The starting design is a 117-residue nanobody directed at a PucR-like helix-turn-helix protein from Streptomyces puniciscabiei. Nothing here was measured; all structures and outcomes are computed predictions.

Target sequence: MTPHLVSLSHPEATVRRDAARAPAPSLGELLQLPRVAAWAEHQFRPLHAPETPSFVLDTLTTWLRLDACIAPTAAALSLSTSAVRKRLSRAESLLQRSLLRPPSAVHDLWLAQRALDFVARNPAPA

Starting nanobody: QVQLVESGGGLVQPGGSLRLSCAASRSIRNIFLVGWYRQAPGKERESVASHTIYNNINYADSVKGRFTISRDNAKNTVYLQMNSLKPEDTAVYYCTTYSLSTRERSWGQGTQVTVSS

Co-folded model of the target and the binder:
């Protein structure tokens, strides 16, 4: 018996009032959580190994910012589309995850990059 | 601790260009953020440009479209290309790095940029 839990009494007014006054959280607000930042760094960690050329991470992050589109990425980096694909395949090997075929890590990595962007907006003061 | 040495400042006429360089004493390859700040006489130090290792690039509104930050990991150097310079760009420009893992920020000694009207 839960009539009081369902009630009543002011449920709609209270709920509507809180929902109408409080804006829904944005993706940016959710991505700023500290545990999300730690998760985000972890997603890219294999690409930070000293033996890995820095252009692998650079190509991956450029590609993610350009909506995972090869041709714009090639133009932005002054590379052929074949060269971009080779670099992304190298990233796949290092990440042990697919980027170019399903099941793709693209959405995880895109979210991770967005979370790190929010960290960049508010770095610790000097 | 990373030591940072800026160069390329000087006196330039309005509308001119300068390219600032910042040499780092250690690899900046895995440093989360590199950037440029400036401080004009009597004003607080302000962010001018920043570039993260994940290719997030930010500019102050007053310099967007005129300034370009870049980093060259092979040369261990950060650059600021400043075009269409204005007298209000006159300031001491500081190179900075921020390491996310250690939460350490490092600063250079600064280089003077003077845009005479």
């Amino acid at each position: 018996m839960t009539p009081h839990l369902v009630s009543l009494s002011h449920p709609e007014a209270t709920v509507r009032r809180d929902a109408a006054r409080a804006p829904a959280p944005s993706l940016g607000e959710l991505l700023q959580l500290p545990r999300v930042a730690a998760w985000a760094e972890h997603q890219f960690r294999p690409l930070h190994a000293p033996e890995t050329p820095s252009f692998v991470l650079d190509t991956l992050t450029t590609w993610l910012r350009l909506d995972a589109c090869i041709a714009p990425t090639a133009a932005a980096l002054s590379l052929s589309t074949s060269a971009v694909r080779k670099r992304l395949s190298r990233a796949e090997s290092l990440l042990q995850r697919s980027l170019l075929r399903p099941p793709s890590a693209v959405h995880d990595l895109w979210l991770a990059q967005r979370a790190l962007d929010f960290v960049a907006r508010n770095p610790a003061p000097a | 601790q990373v030591q940072l040495v800026e160069s390329g400042g000087g006196l330039v006429q309005p509308g001119g260009s300068l390219r600032l360089s910042c040499a780092a004493s250690r690899s900046i390859r895995n440093i989360f953020l590199v950037g440029w700040y400036r401080q004009a006489p009597g004003k607080e130090r302000e962010s001018v440009a920043s570039h993260t290792i994940y290719n997030n690039i930010n500019y102050a509104d007053s310099v967007k479209g005129r300034f370009t930050i870049s980093r060259d990991n092979a040369k261990n150097t950060v650059y600021l290309q400043m075009n269409s310079l204005k007298p209000e760009d006159t300031a001491v420009y500081y190179c900075t790095t921020y390491s996310l893992s250690t939460r350490e920020r490092s600063w250079g000694q600064g280089t003077q940029v003077t845009v005479s009207s």

Numbering is sequential along each chain and follows no antibody scheme. All mutations are in the binder.

The nanobody sits across a mostly helical surface. Its CDR2 residue Tyr54 lies against target Phe44, His48, Leu57, Thr61 and Leu116. In CDR1, Arg29 hydrogen-bonds to the target backbone between Leu47 and Thr52, and Asn30 engages target His48. Binder Phe32 and Leu33 together cover target Leu116, Val119 and Ala120, while CDR3 reaches the target's C-terminal tail through Tyr98 and Arg105.

## Variant 1: positions 32, 54 and 100

Phe32→Leu, Tyr54→Arg and Leu100→Pro alter three residues around target Leu116. Phe32 and Tyr54 pack against it, and Leu100 only grazes it. Tyr54 also hydrogen-bonds to target His48 and, through its backbone, to Arg65.

The combination is predicted to strongly disfavor complex formation and is dropped. No reliable pose emerges. A charge in the largely nonpolar Tyr54 site is a plausible cause, but the smaller Leu32 or rigid Pro100 could also contribute.

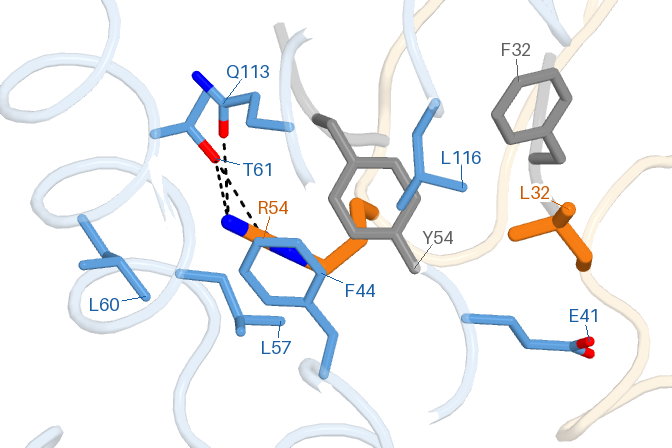
Tyr54→Arg and Phe32→Leu near target Phe44, Leu57 and Leu116, with old side chains gray, new ones orange and target residues blue. Dashes in these pictures mark polar contacts in a single prediction; the discussion ignores those that don't recur across predictions.

## Variant 2: position 56

Asn56→Glu replaces a neutral amide resting against target Asp117. The mutation weakens the predicted interaction, so Asn56 stays.

Glu56 forms salt bridges with target Arg65 and Arg121 but brings its negative charge near Asp117. Binder Arg29 and Asn55 also lose some contacts. The cost of fitting a longer, acidic side chain here may outweigh the bridges.

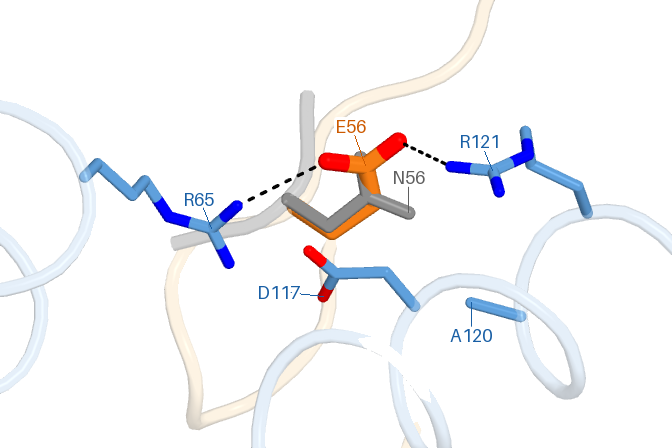
Asn56→Glu with target Arg65, Asp117 and Arg121.

## Variant 3: positions 30, 55 and 56

This variant combines Asn30→His, Asn55→Ser and Asn56→Gln. Asn30 hydrogen-bonds to target His48, Asn55 to target Asp58, Thr61, Thr62 and Arg65, and Asn56 touches target Asp117.

Grafting these mutations onto the running best loosens its modelled grip, and none is kept. His30 loses the bond to the target His48 backbone, Ser55 bonds only to target Asp58 and Thr61, and Gln56 gains a bond to target Arg65. Binder Arg29 also releases target Ala49. Poorer backbone recognition by CDR1 may matter, though no mutation is isolated.

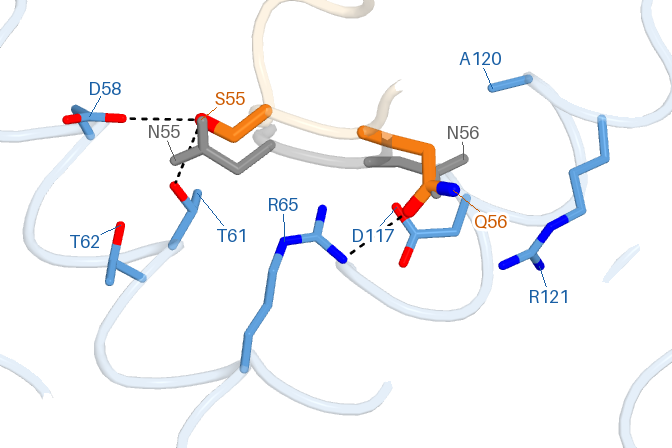
Asn55→Ser and Asn56→Gln with target Asp58, Thr61, Arg65 and Asp117.

## Variant 4: position 98

Tyr98→Phe removes the hydroxyl from a ring lying against target Pro123 and Ala124. Computed binding is essentially unaltered, and Tyr98 is retained. Phe98 keeps only the target Ala124 contact, suggesting that the hydroxyl and the Pro123 contact add little in this background.

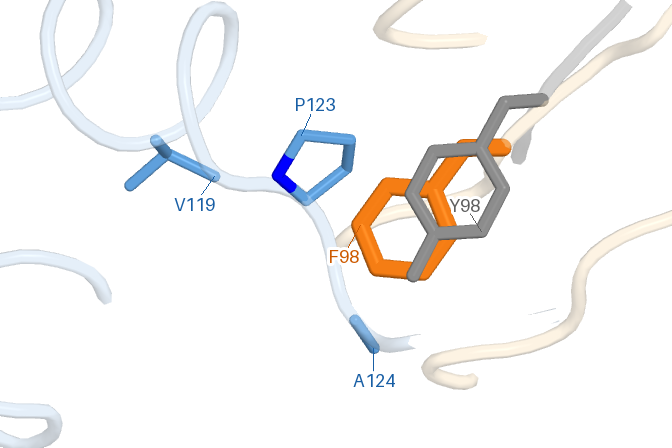
Tyr98→Phe with target Val119, Pro123 and Ala124.

## Variant 5: positions 55, 56 and 101

Asn55→Gly and Asn56→Ala accompany Ser101→Arg. Asn55 holds the polar network around target Thr61, Asn56 touches target Asp117, and Ser101 in CDR3 has no persistent contact.

This binder is a stronger predicted hit than the running best and replaces it. Gly55 and Ala56 only brush the target, and Arg101 makes no steady contact, so the contacts do not explain the gain. Glycine may ease the CDR2 turn, but its effect cannot be separated from the others.

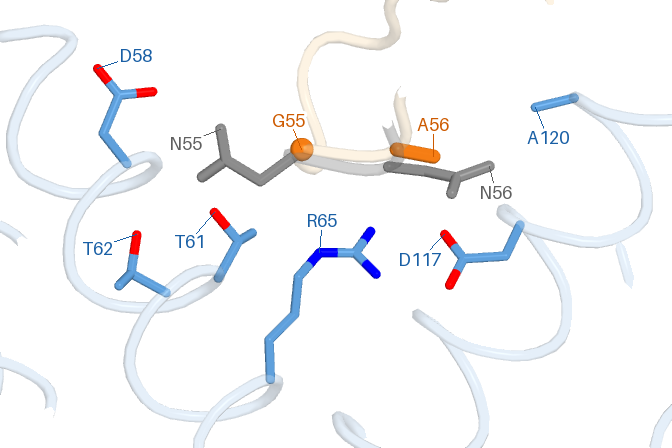
Asn55→Gly and Asn56→Ala with target Asp58, Thr61, Arg65 and Asp117.

## Variant 6: position 56

Ala56→Glu extends a side chain that grazes target Arg65 and Asp117. It is expected to disfavor complex formation, and Ala56 stays.

As in variant 2, Glu56 bridges to target Arg65 and Arg121 while approaching Asp117. Again, the salt bridges appear not to repay the cost of placing glutamate in this mixed-charge patch.

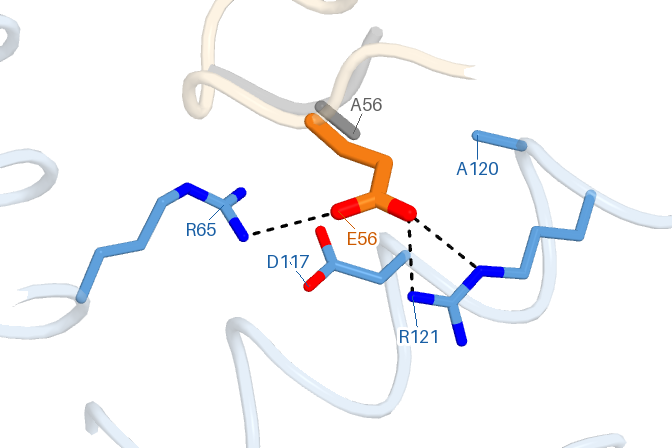
Ala56→Glu with target Arg65, Asp117 and Arg121.

## Variant 7: positions 52, 56 and 104

Here Ala56→Glu comes with Thr52→Ser and Glu104→Gln. Binder Thr52 skims target Ala120, Ala56 skims target Arg65 and Asp117, and Glu104 has no stable contact.

Together they leave the predicted interaction about where it was and are not adopted. Glu56 has the same charged neighbors as before and adds packing against target Ala120 and Arg121, while binder Leu33 reaches target Pro123. Comparison with variant 6 suggests that Ser52, Gln104 or both offset the glutamate penalty, although neither gains a contact.

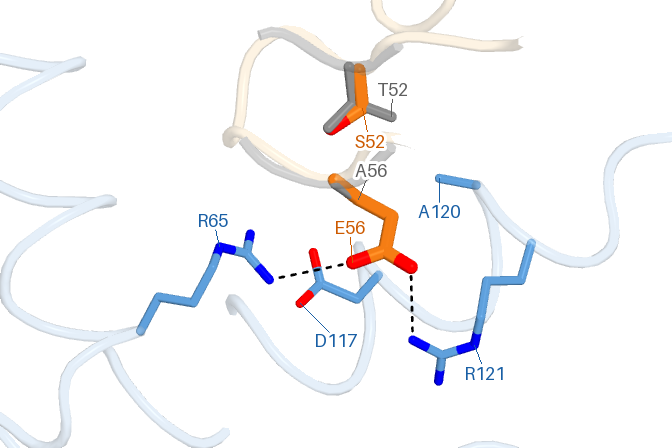
Ala56→Glu and Thr52→Ser with target Arg65, Asp117, Ala120 and Arg121.

## Variant 8: positions 50, 53 and 58

Ser50→Asp, Ile53→Val and Asn58→Thr all fall in CDR2. Ile53 rests on target His48 and Leu57, while Ser50 and Asn58 lightly touch the target around Ala120.

Adding them to the running best greatly loosens its predicted grip, and they are discarded. No dependable pose is available to explain this. Partial burial of Asp50 or reduced packing by the shorter Val53 could be responsible.

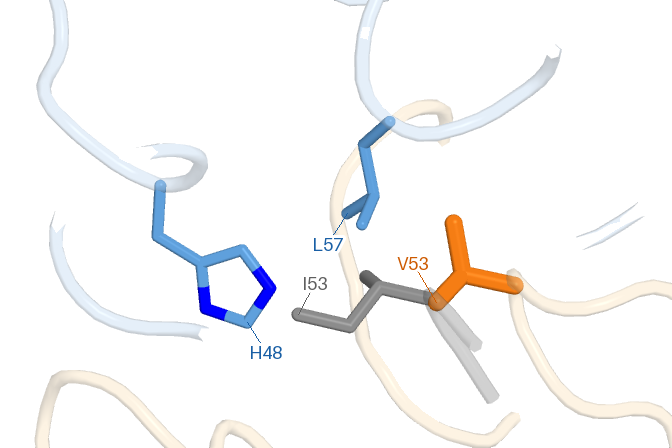
Ile53→Val with target His48 and Leu57.

## Variant 9: position 53

Ile53→Leu moves the branch point of the side chain touching target His48 and Leu57. The model returns about the same binding, so Ile53 remains.

Leu53 keeps both contacts, although binder Tyr54 no longer packs against target His48. Either isomer seems to provide adequate nonpolar surface in this loop.

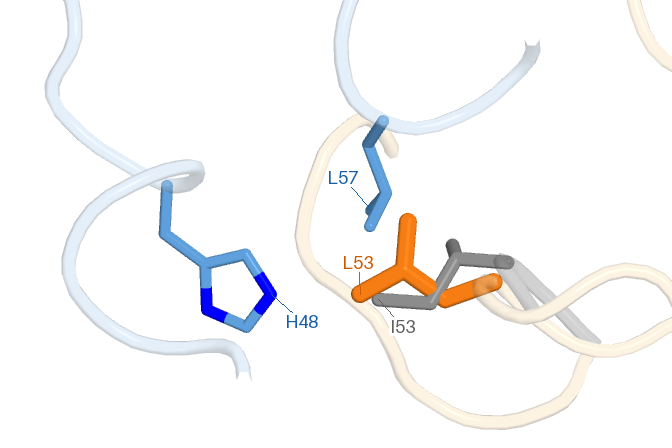
Ile53→Leu with target His48 and Leu57.

## Variant 10: positions 33, 53 and 54

The mutations are Leu33→Val, Ile53→Phe and Tyr54→His. Leu33 covers target Ala120, Ile53 meets target His48 and Leu57, and Tyr54 fills the site beside target Phe44.

The resulting binder is a far weaker predicted hit than the running best and is set aside. It cannot be placed with confidence. Histidine may underfill the tyrosine site and phenylalanine may crowd it, while an effect of Val33 cannot be excluded.

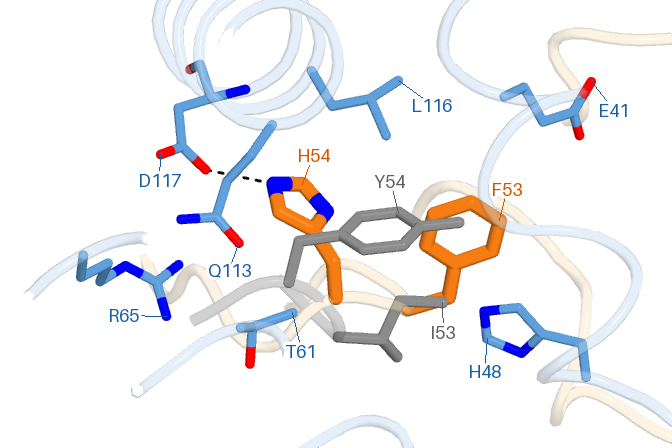
Tyr54→His and Ile53→Phe with target His48, Thr61 and Leu116.

## Variant 11: positions 52, 53 and 56

Thr52→Ser, Ile53→Leu and Ala56→Asp are made together. Ile53 packs against target His48 and Leu57, whereas the other two make only glancing contact.

The set is predicted to favor complex formation and becomes the running best. Ser52 and Leu53 keep their predecessors' contacts. Asp56 forms a salt bridge with target Arg121 despite lying near Asp117. Binder Arg29 gains a bond to the target Leu47 backbone, and Leu33 reaches target Pro123, though some contacts with target His48 and Ala126 disappear. The shorter acid may fit better than glutamate, engaging target Arg121 without Arg65, but its contribution is not isolated.

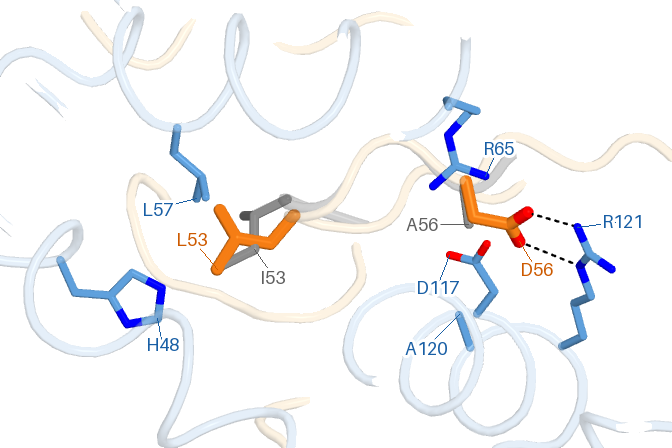
Ala56→Asp and Ile53→Leu with target His48, Leu57, Asp117 and Arg121.

## Variant 12: position 53

Leu53→Ile restores the original residue against target His48 and Leu57. It sharply weakens the predicted interaction, leaving no trustworthy pose, so Leu53 stays.

The two isomers are interchangeable in variant 9, and the contacts do not explain the difference. With Ser52 and Asp56 present, the loop may adopt a shape that tolerates β-branching poorly.

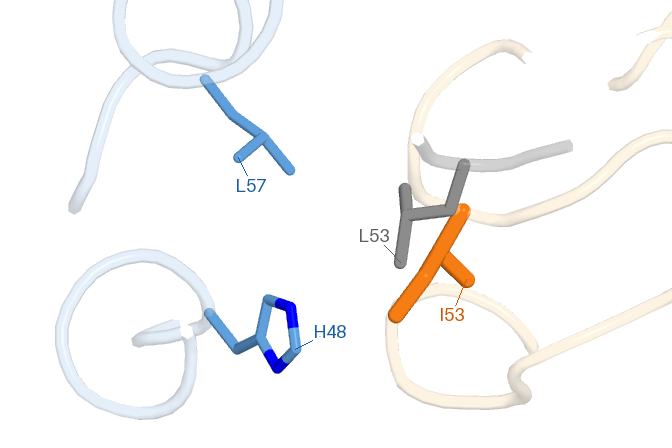
Leu53→Ile with target His48 and Leu57.

## Variant 13: positions 54, 58 and 100

Tyr54→Ile is combined with Asn58→Phe and Leu100→Phe. Tyr54 contacts target Phe44, Leu57, Thr61 and Leu116 and bonds to His48. Asn58 grazes target Arg121, and Leu100 grazes target Leu116 and Val119.

Grafted onto the running best, these mutations severely loosen its computed grip and are rejected. The binder finds no convincing placement. Isoleucine lacks tyrosine's reach and hydroxyl, a likely liability, although the two new rings could also clash.

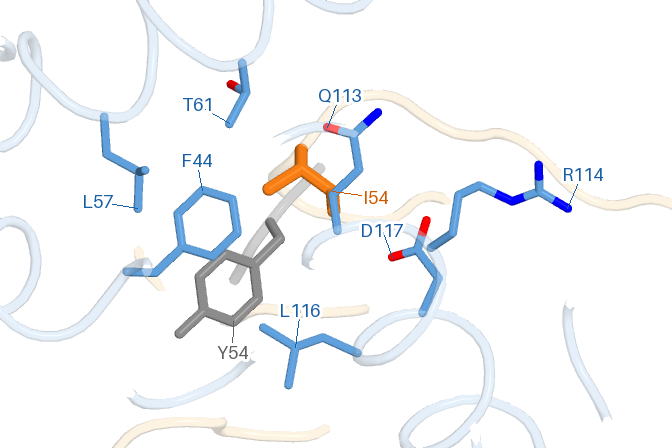
Tyr54→Ile with target Phe44, Leu57, Thr61 and Leu116.

## Variant 14: position 105

Arg105→Tyr changes a CDR3 residue that now only brushes target Pro123 and Ala126. Modelled binding improves, and the mutation is carried forward.

Tyr105 hydrogen-bonds to the backbone of target Ala124 and lies against Ala126. Binder Tyr98 gains its own bond to that backbone and packing on target Pro123, while framework Tyr37 meets target Ala126. Tyrosines probably suit this proline- and alanine-rich tail because they offer flat surfaces to its side chains and hydrogen bonds to its exposed backbone.

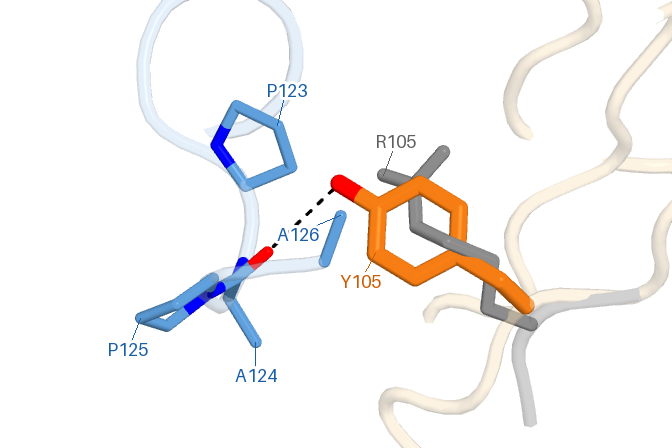
Arg105→Tyr with target Pro123, Ala124, Pro125 and Ala126.

## Variant 15: positions 54, 56 and 98

Tyr54→Phe, Asp56→Ala and Tyr98→Lys change residues that make polar contacts with target His48, Arg121 and Ala124, respectively.

This binder is predicted to be a much weaker hit than the running best and is not retained. Its pose is too uncertain to read. Phe54 lacks the hydroxyl, Ala56 cannot form a salt bridge, and Lys98 offers the tail no ring, so any of the three may contribute.

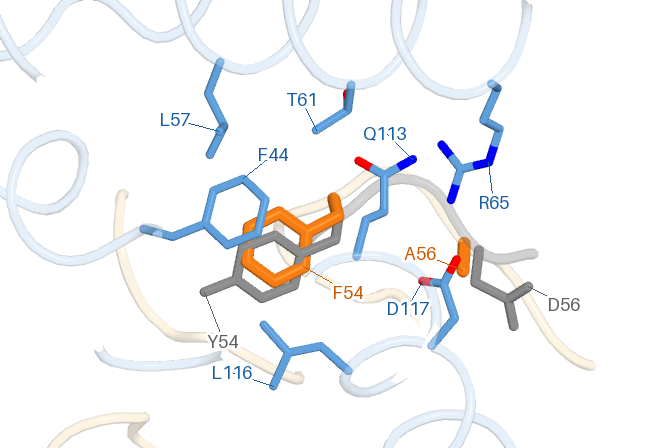
Tyr54→Phe and Asp56→Ala with target Phe44, Leu57, Arg65 and Asp117.

## Variant 16: positions 53, 56 and 105

Leu53→Ser, Asp56→Ala and Tyr105→Arg affect contacts with target Leu57, Arg121 and the tail, respectively. The combination is expected to disfavor complex formation, and the running best stands.

Ser53 and Ala56 scarcely reach the target. Arg105 still touches target Ala126, but neither it nor binder Tyr98 bonds to target Ala124. These losses apparently outweigh the contacts regained at target His48.

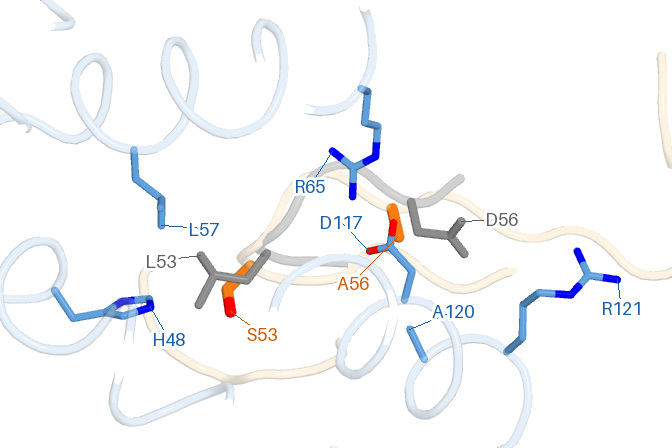
Asp56→Ala and Leu53→Ser with target His48, Leu57, Asp117 and Arg121.

## The final design

Variant 14 is the best overall, with a confidently modelled interface and far better predicted binding than the start. It carries Thr52→Ser, Ile53→Leu, Asn55→Gly, Asn56→Asp, Ser101→Arg and Arg105→Tyr.

Final sequence: QVQLVESGGGLVQPGGSLRLSCAASRSIRNIFLVGWYRQAPGKERESVASHSLYGDINYADSVKGRFTISRDNAKNTVYLQMNSLKPEDTAVYYCTTYSLRTREYSWGQGTQVTVSS

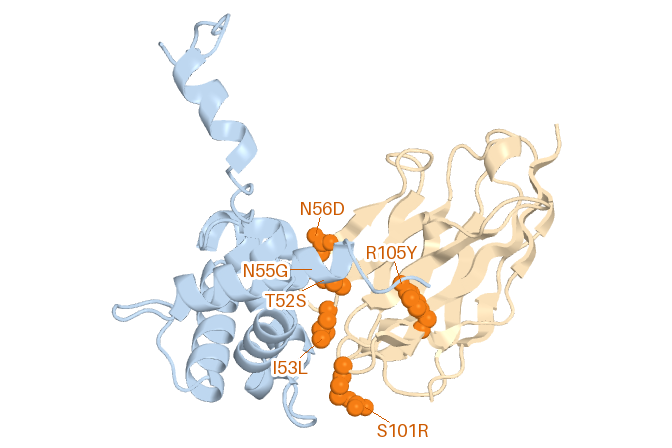
The final complex, with the target pale blue, the binder pale orange and side chains that differ from the start as orange spheres.

## What the target wants from a binder

The predictions favor tyrosine at binder position 54, with its ring among target Phe44, Leu57, Thr61 and Leu116 and a hydrogen bond to His48. Every variant replacing it fares far worse, although each also carries other mutations. In CDR1, Arg29 and Asn30 supply hydrogen bonds to the target backbone, and nonpolar Phe32 and Leu33 cover the helix around target Ala120. These roles rest on modelled contacts, since none is tested alone.

In CDR2, the favored combination is Ser52, Leu53, Gly55 and Asp56, placing leucine on target Leu57 and a short acid against target Arg121. In CDR3, the predictions favor tyrosines at 98 and 105 to hold the target's tail.

They argue against introducing glutamate alone at position 56, despite its salt bridges, and against isoleucine at 53 once Ser52 and Asp56 are present. The CDR2 residues are best chosen together, because a swap that is neutral in one version of the loop can be costly in another.